# Reshaping a minibinder's interface with a histidine kinase

The target is the multi-sensor signal transduction histidine kinase of *Candidatus* Puniceispirillum marinum, or possibly one domain of it.

Target sequence: MTQLCWSFRQVHMMASQQNPKLRFAAIAANLAPARNAVRHYMARNGWQDMEMDVSIALGEVLQNIVRHGFTAHDKSGHFVLYLKATDLRLYIEVVDNALPSDPATWTSAGKPLHEGGHGLRLIKSIAHKVDFIPLKTGNKVCLYFWKR

Starting binder sequence: SRRERAAAVRRIFDEAERRFLESGEAGLVRGVREGRARQREPFPGLARYAKVLLALMREAPTREEKLRVFRFMRDRLVTALL

Co-folded model of the target and the binder:
Amino acid sequence: MTQLCWSFRQVHMMASQQNPKLRFAAIAANLAPARNAVRHYMARNGWQDMEMDVSIALGEVLQNIVRHGFTAHDKSGHFVLYLKATDLRLYIEVVDNALPSDPATWTSAGKPLHEGGHGLRLIKSIAHKVDFIPLKTGNKVCLYFWKR
Amino acid sequence: SRRERAAAVRRIFDEAERRFLESGEAGLVRGVREGRARQREPFPGLARYAKVLLALMREAPTREEKLRVFRFMRDRLVTALL
């Protein structure tokens, strides 16, 4: 399990139709297109039965970037999706240039990402594994799904 | 068809809310189950999503907070279907 997750990192360096890299401006109008692009990728790769789970978990991640990731003065925000699928594993990586946010400082009481205290718990309940990684220039979120 | 699916899900969850207000968690569970059957299971993961919703509602300490969780989950699901 852990070995397979780190193998995805090597493969995604070769951005391709099998492992696409998709860039979007971090605006609300791009949330549905981004989800749709992932939905189409999943359908092409035999992951259509997980469509709603992925759309919900990814939707929370992306909505947090758009709603809370930038100051009012920052109009250059973006996020990039890296996608990889095998027959048994689906990996979705989201990298943004939003303000870095340390997961250790998040609370369940309704902070950003978790307005009303529920978004982080929703993501963790739906994805089989999730990693939140603050970067110097933004954030990385790794979503993992697997078939039984 | 995505708009129809989202509308079906909203109807199921609105009825489940009414049942929660009347009969608590048991009413909500019955409402979701019956709505899924009536609507021909709008998507393959709805049963699993309802279980996640119930787990999150159970963590909430008051009825008011449980309803906020429920409405949050409904809205996020409807948005994801569009």

Every structure and binding effect described here is computed, not measured.

## 1. R5K, F43E, L81Q

In the starting binder, loop residue F43 and helix 4 residue L81 rest against target M52, while R5 in helix 1 grazes target E51 and M52.

The mutant is predicted to bind far worse, and it cannot be placed reliably on the target. Polar side chains probably make poor partners for the hydrophobic methionine, though the three changes cannot be judged separately. The starting design remains the incumbent, the best so far.

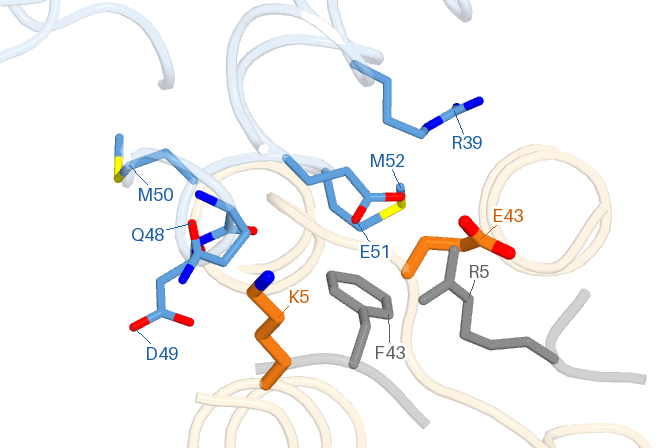
R5K and F43E, overlaid on the earlier pose near target R39 and Q48 to M52, with old side chains gray, new ones orange and target residues blue. The close-ups each come from a single predicted structure, whose polar contacts are dashed; some don't hold up in repeat predictions, and the text doesn't count them.

## 2. Q39N, L56F, E65A

Binder L56, in helix 3, leans on target R121. Neither Q39 in helix 2 nor E65 in helix 4 has a lasting target contact.

This mutant is expected to be a much stronger binder and becomes the incumbent. F56 reaches target L122 as well as R121, A65 brushes target H114, and N39 stays clear. Binder Y49 also gains a hydrogen bond to target D53. The ring plausibly covers more hydrophobic surface than leucine, but the other changes may contribute.

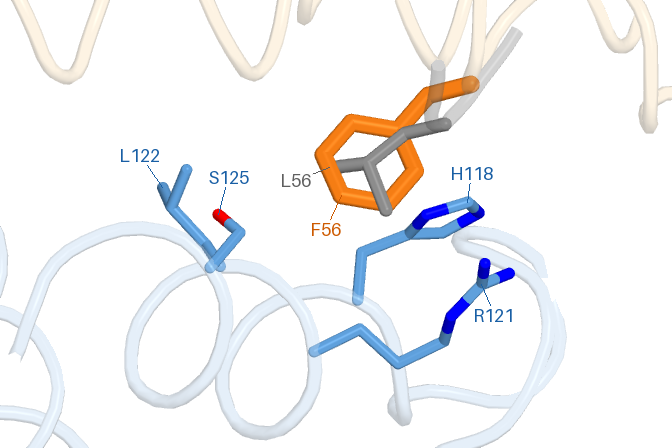
L56F beside target H118, R121, L122 and S125.

## 3. A65R

The newly introduced A65 only skims H114, in a target loop.

With arginine here, the design is predicted to bind better, and the change is carried forward. R65 lies against target H114 and hydrogen-bonds to its backbone, a reach and donor ability that alanine lacks and that likely explain the gain. Elsewhere, binder P44, L46 and F56 pick up target D49, M52 and S125 respectively, while Y49 loses its hydrogen bond.

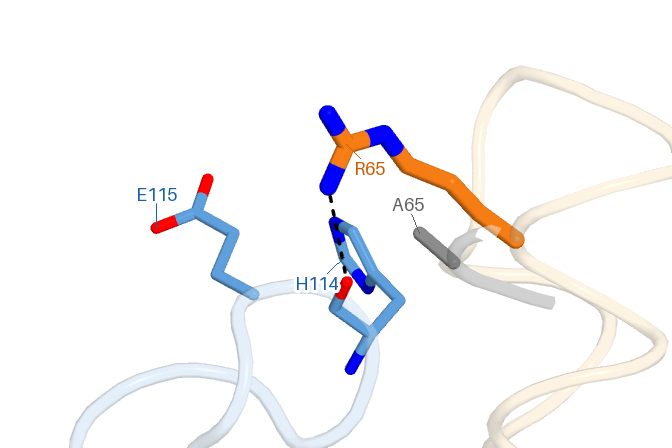
A65R with target H114 and E115.

## 4. L46W, A60E, L82V

Binder L46 in helix 3 contacts target M52. Among the binder's loop residues, A60 sits against target H114, and L82 lightly touches target R35, N36 and R39.

Predicted binding is far worse, so the incumbent stays. No dependable complex emerges to show why. Tryptophan may be too bulky, or glutamate may sit badly near target E115.

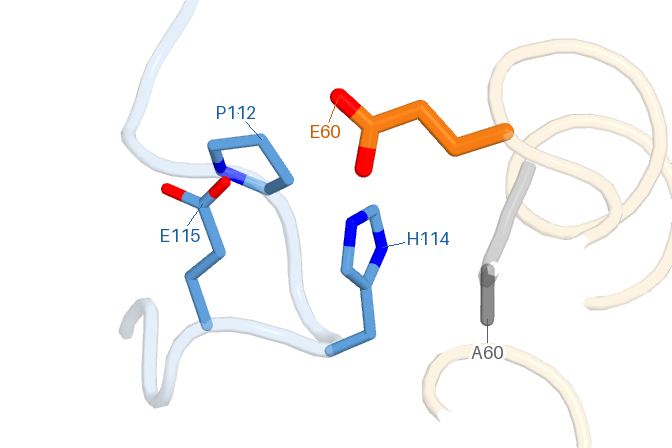
A60E, overlaid on the earlier pose near target P112, H114 and E115.

## 5. F43Y, R48I, F56L

Binder F43 touches target M52. R48, in helix 3, forms a salt bridge with target D53 and a hydrogen bond to the backbone of target D49. F56 nestles among target L113, R121, L122 and S125.

The mutant is expected to be a much weaker binder and is dropped. Its position on the target is uncertain. Isoleucine cannot reproduce arginine's polar bonds, and leucine offers less surface than phenylalanine, so either loss could matter.

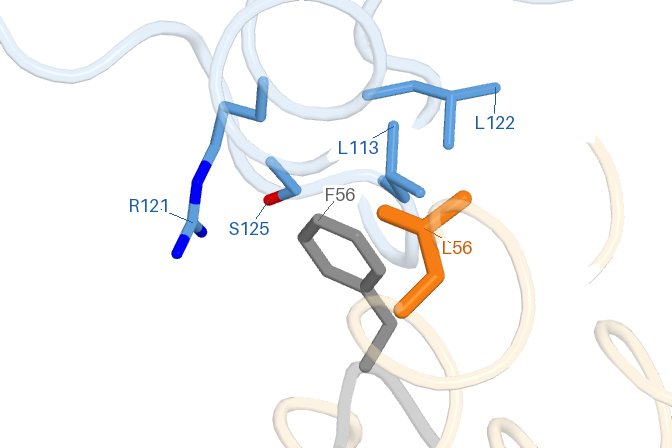
F56L, superimposed on the earlier pose with target L113, R121, L122 and S125.

## 6. L46K, E59A

Both changes fall in the binder's helix 3, where L46 meets target M52 and E59 pairs with the positive charge of target R121.

This pair is predicted to bind far worse than the incumbent, with no convincing bound arrangement. Putting a charge beside methionine, removing the salt bridge, or both could be responsible.

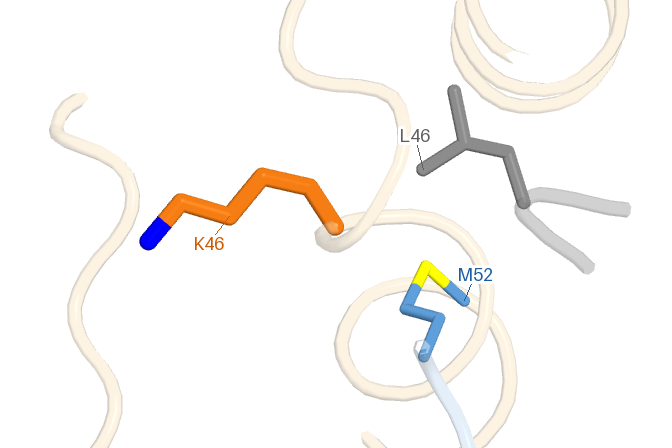
L46K, overlaid on the earlier pose beside target M52.

## 7. L46G, Y49R, F56G

Along helix 3, binder L46 touches target M52, Y49 covers target M52, I56 and I126, and F56 occupies the patch around target L122.

A much weaker binder is expected, and the incumbent holds. The new contacts cannot be assigned with confidence. The changes strip hydrophobic surface from this face, and the flexible glycines may also loosen the helix.

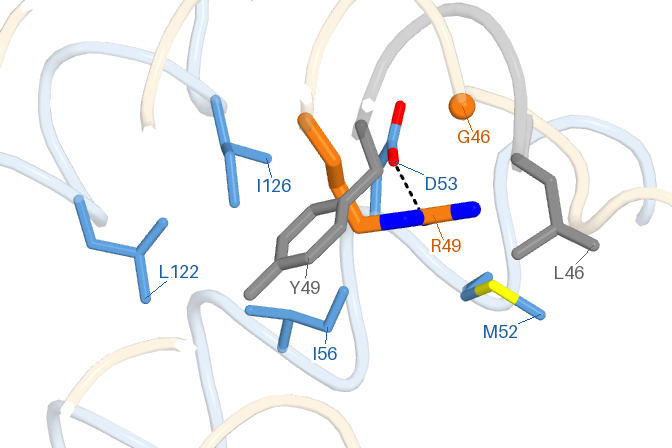
Y49R and L46G with target M52, D53, I56, L122 and I126.

## 8. G45W, R76K

Binder G45, in a loop, grazes target M52. R76 in helix 4 makes a salt bridge to target E60 and a hydrogen bond to target Q63, close to the like charge of target R67.

The mutant is predicted to bind about as well as the incumbent and is not adopted. K76 preserves arginine's interactions, suggesting that either positive side chain can serve. W45 settles against target M52 as binder L46 leaves it, perhaps an even trade.

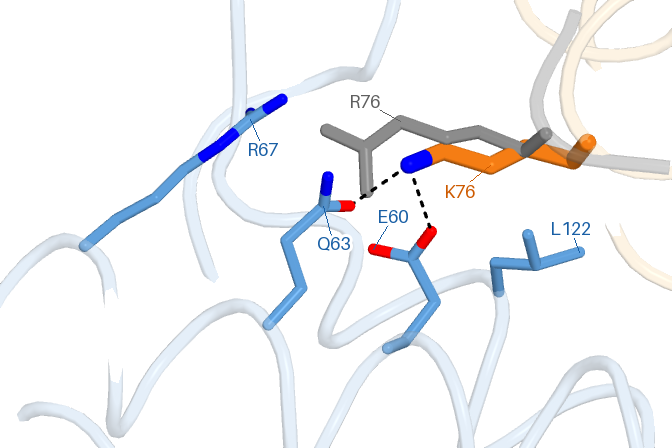
R76K among target E60, Q63, R67 and L122.

## 9. R2Q, F56S, R76V

Binder R2, in helix 1, lies along target R39 and forms a salt bridge with target E51. F56 fills the patch around target L122, and R76 engages target E60 and Q63.

Together these changes are predicted to make binding far worse, and none is kept. Q2 and S56 hardly reach the target. V76 touches target E60 and L122 but makes no polar bonds. Losing both aromatic packing and charge pairing is the likely cost, despite a new salt bridge from binder R5 to target E51.

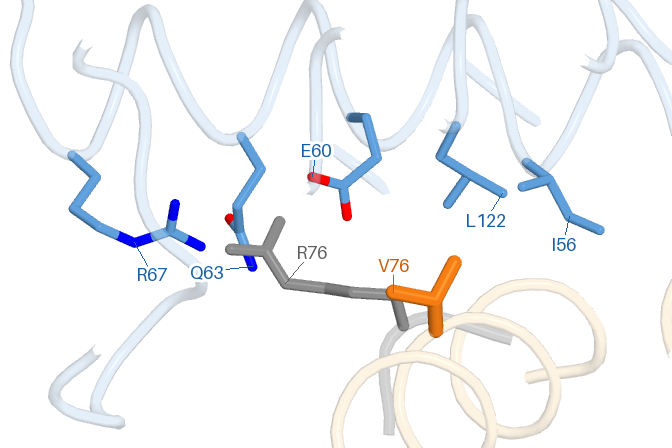
R76V with target I56, E60, Q63, R67 and L122.

## 10. V32L, R38E

Binder V32 and R38 belong to helix 2, and neither touches the target consistently.

The mutant is expected to be a stronger binder and takes over as incumbent. L32 and E38 also stay off the interface, so contacts do not explain the gain. Leucine suits helices better than valine and might steady the fold, but that is conjecture.

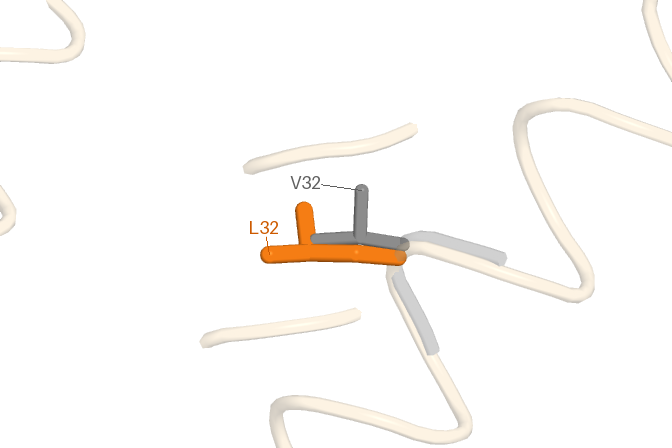
V32L, with no target residue near enough to draw.

## 11. F56W, V69R, R76K

Binder F56 contacts target L113, R121, L122 and S125. In helix 4, V69 rests on target L113 and H114, while R76 bonds to target E60 and Q63.

This combination is predicted to bind far worse and is discarded, having no trustworthy placement. Since R76K is tolerated in mutant 8, suspicion falls on an oversized tryptophan or on the new charge beside target L113.

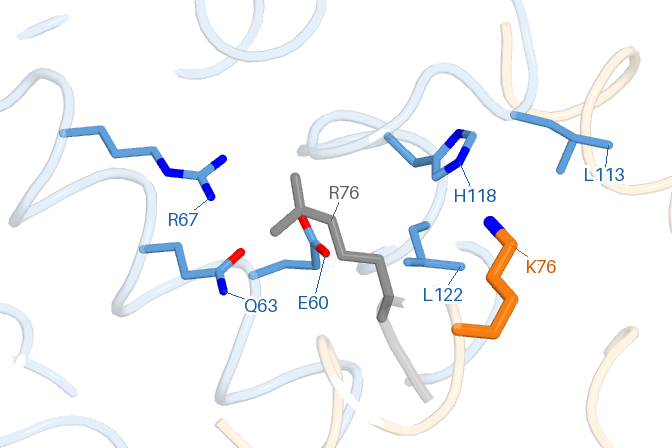
R76K with target E60, Q63, R67, L113, H118 and L122.

## 12. F56L, F72Y, T79S

Binder F56 shares target L113 with F72 of helix 4. Farther along that helix, T79 makes a backbone hydrogen bond to target R35.

The result is expected to be a much weaker binder than the incumbent. L56 retains only target R121. Y72 shifts to target H118 and hydrogen-bonds to target E60, while S79 keeps the backbone bond. The added hydrogen bond apparently cannot make up for the lost hydrophobic packing.

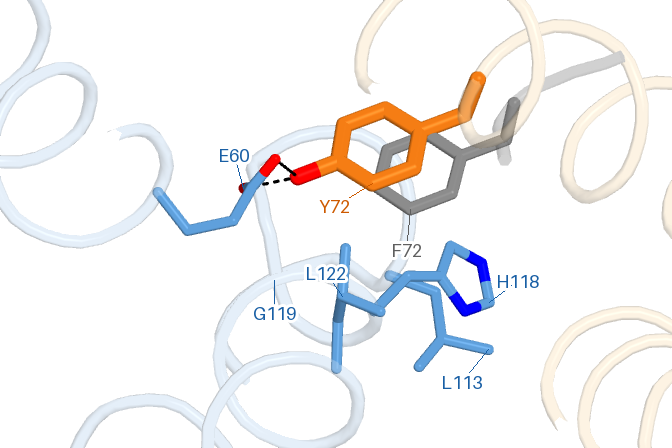
F72Y near target E60, L113, H118, G119 and L122.

## 13. R2N, P44D

Binder R2 pairs with target E51 but also lies against the positively charged target R39. Loop residue P44 touches target D49.

Predicted binding is essentially unchanged, and the incumbent remains. N2 hydrogen-bonds to target N36, D44 has no lasting contact, and binder R5 takes over the salt bridge to E51. This part of the interface seems able to swap interactions at little cost.

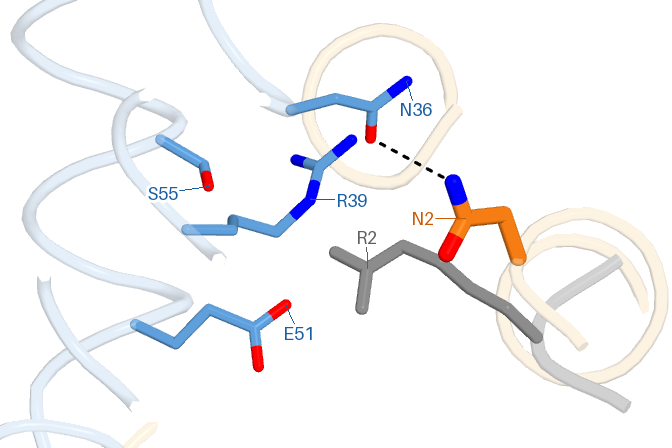
R2N with target N36, R39, E51 and S55.

## 14. L81Y

Binder L81, at the end of helix 4, sits against target M52.

This single change is predicted to make binding far worse and is not retained. Y81 holds no steady contact with the target. Leucine's compact, nonpolar shape probably fits beside the methionine in a way that a longer, hydroxyl-bearing ring cannot.

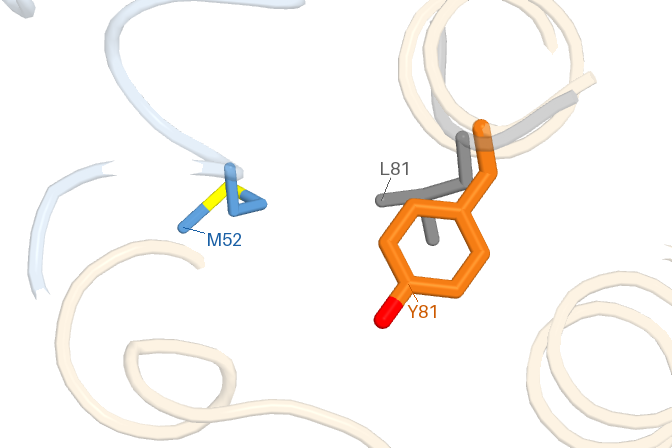
L81Y beside target M52.

## 15. Y49L, R65Y

Binder Y49 spans target I56 and I126, and R65 hydrogen-bonds to the backbone of target H114.

The mutant is expected to be a much weaker binder, leaving the incumbent in place. L49 touches target M52, D53 and I126 but misses I56. Y65 still meets target H114, without the hydrogen bond. Both residues stay in contact, so the particular interactions lost may be what matters.

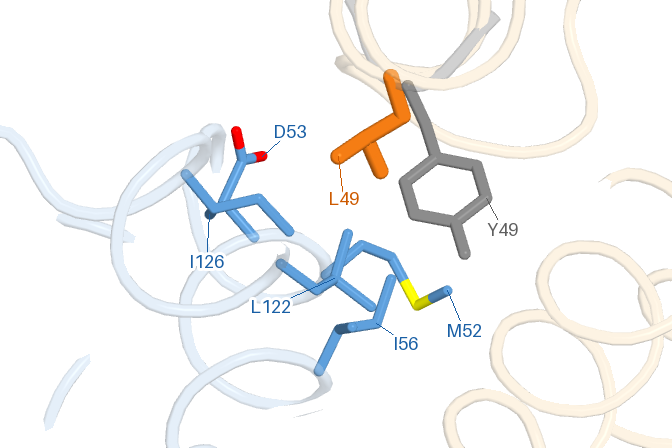
Y49L among target M52, D53, I56, L122 and I126.

## 16. F43Y

Binder F43, which leans on target M52, now changes alone.

The design is predicted to bind about the same, and the incumbent keeps phenylalanine. Y43 maintains the contact, presumably because the ring does the work. This points to R48I, F56L or both as the trouble in mutant 5.

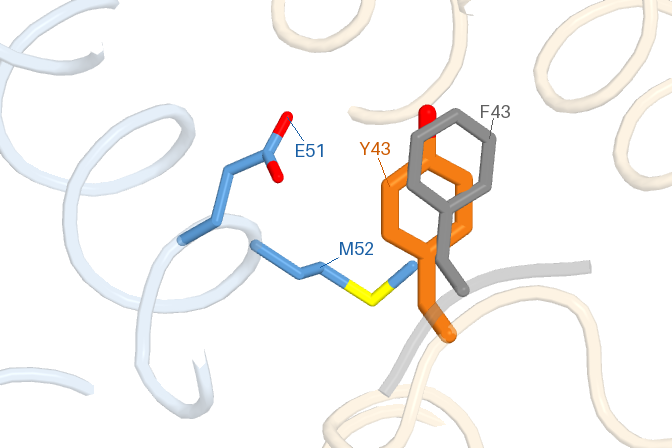
F43Y next to target E51 and M52.

## 17. A60L, R65Y, L82F

Binder A60 and R65 both contact target H114, while the terminal L82 skims target A32, R35 and N36.

Far worse binding is predicted, and the mutant is set aside. L60 merely brushes target L113, Y65 loses steady contact, and F82 remains peripheral. Release of target H114 is a plausible cause, although binder Y49 and F56 also lose some packing.

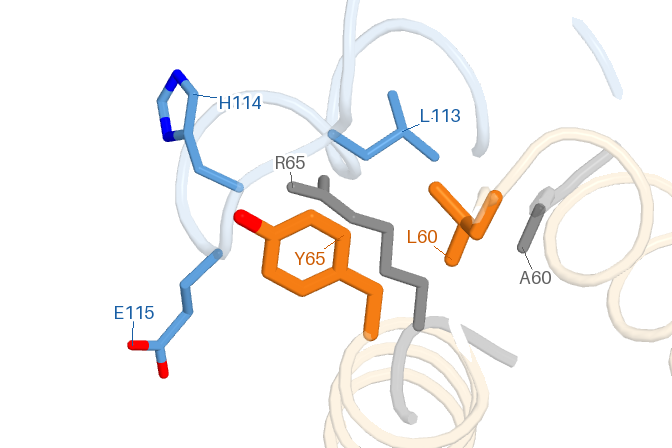
R65Y and A60L with target L113, H114 and E115.

## 18. P61I

Binder P61, in the loop between helices 3 and 4, rests against target H114.

The mutant is expected to be a weaker binder, so proline stays. I61 has no stable contact, binder A60 lets go of target H114, and F56 loses target L113. Proline's rigidity may hold the loop in a shape that positions its neighbors.

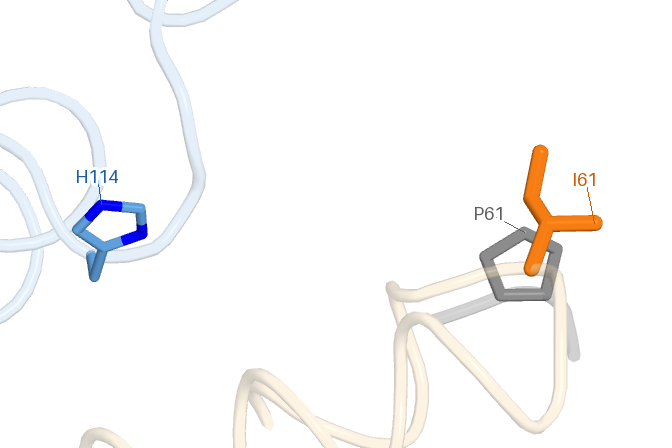
P61I beside target H114.

## 19. R68Y

Binder R68, in helix 4, makes only glancing contact with target H114.

With tyrosine, the design is predicted to bind worse and is not kept. Yet Y68 sits more fully against H114, and binder F72 gains target H118. The contacts do not account for the decline, a reminder that extra contact need not improve predicted binding.

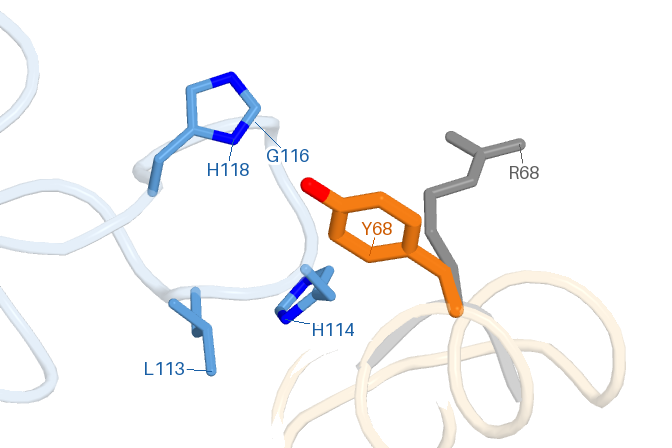
R68Y with target L113, H114, G116 and H118.

## What the predictions favor

The best design is mutant 10, which is predicted to bind far better than the start and has a confidently modelled interface. It carries V32L, R38E, Q39N, L56F and E65R, the last by way of alanine.

Final binder sequence: SRRERAAAVRRIFDEAERRFLESGEAGLVRGLREGRAENREPFPGLARYAKVLLAFMREAPTRERKLRVFRFMRDRLVTALL

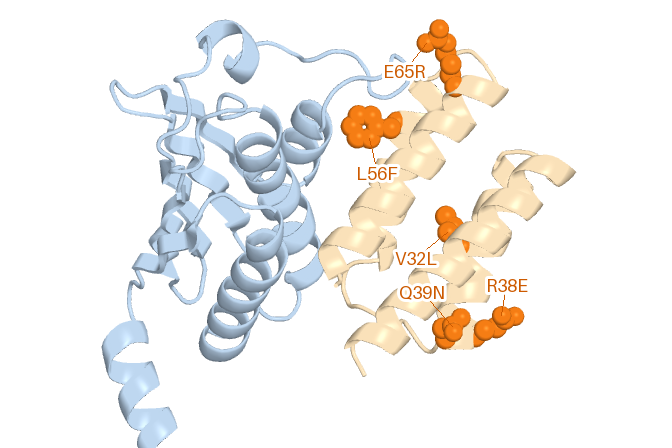
The final complex, with the target pale blue, the binder pale orange and side chains that differ from the start as orange spheres.

The predictions favor a hydrophobic face on binder helices 3 and 4. F56 covers the patch around target L113 and L122, with V69, F72 and M73 also meeting L113. Y49 spans target I56 and I126, while L46, L77, L81 and a ring at position 43 gather around target M52. Phenylalanine or tyrosine serves at 43, but leucine is strongly preferred to tyrosine at 81. Every mutant replacing F56 fares far worse, although each carries other changes too.

Around this face, the predictions favor specific polar partners. Single changes support R65, which bonds to the backbone of target H114, and P61 in the nearby loop. Less directly supported are a small residue at binder position 60, R48 opposite target D53, E59 opposite target R121, and arginine or lysine at 76 opposite target E60.

They disfavor designs that put charges on the hydrophobic face, shrink its aromatic side chains, or place tyrosine at binder position 65 or 68. Positions 2, 44 and 45 appear more forgiving, and changes in helix 2 can improve predicted binding without touching the target.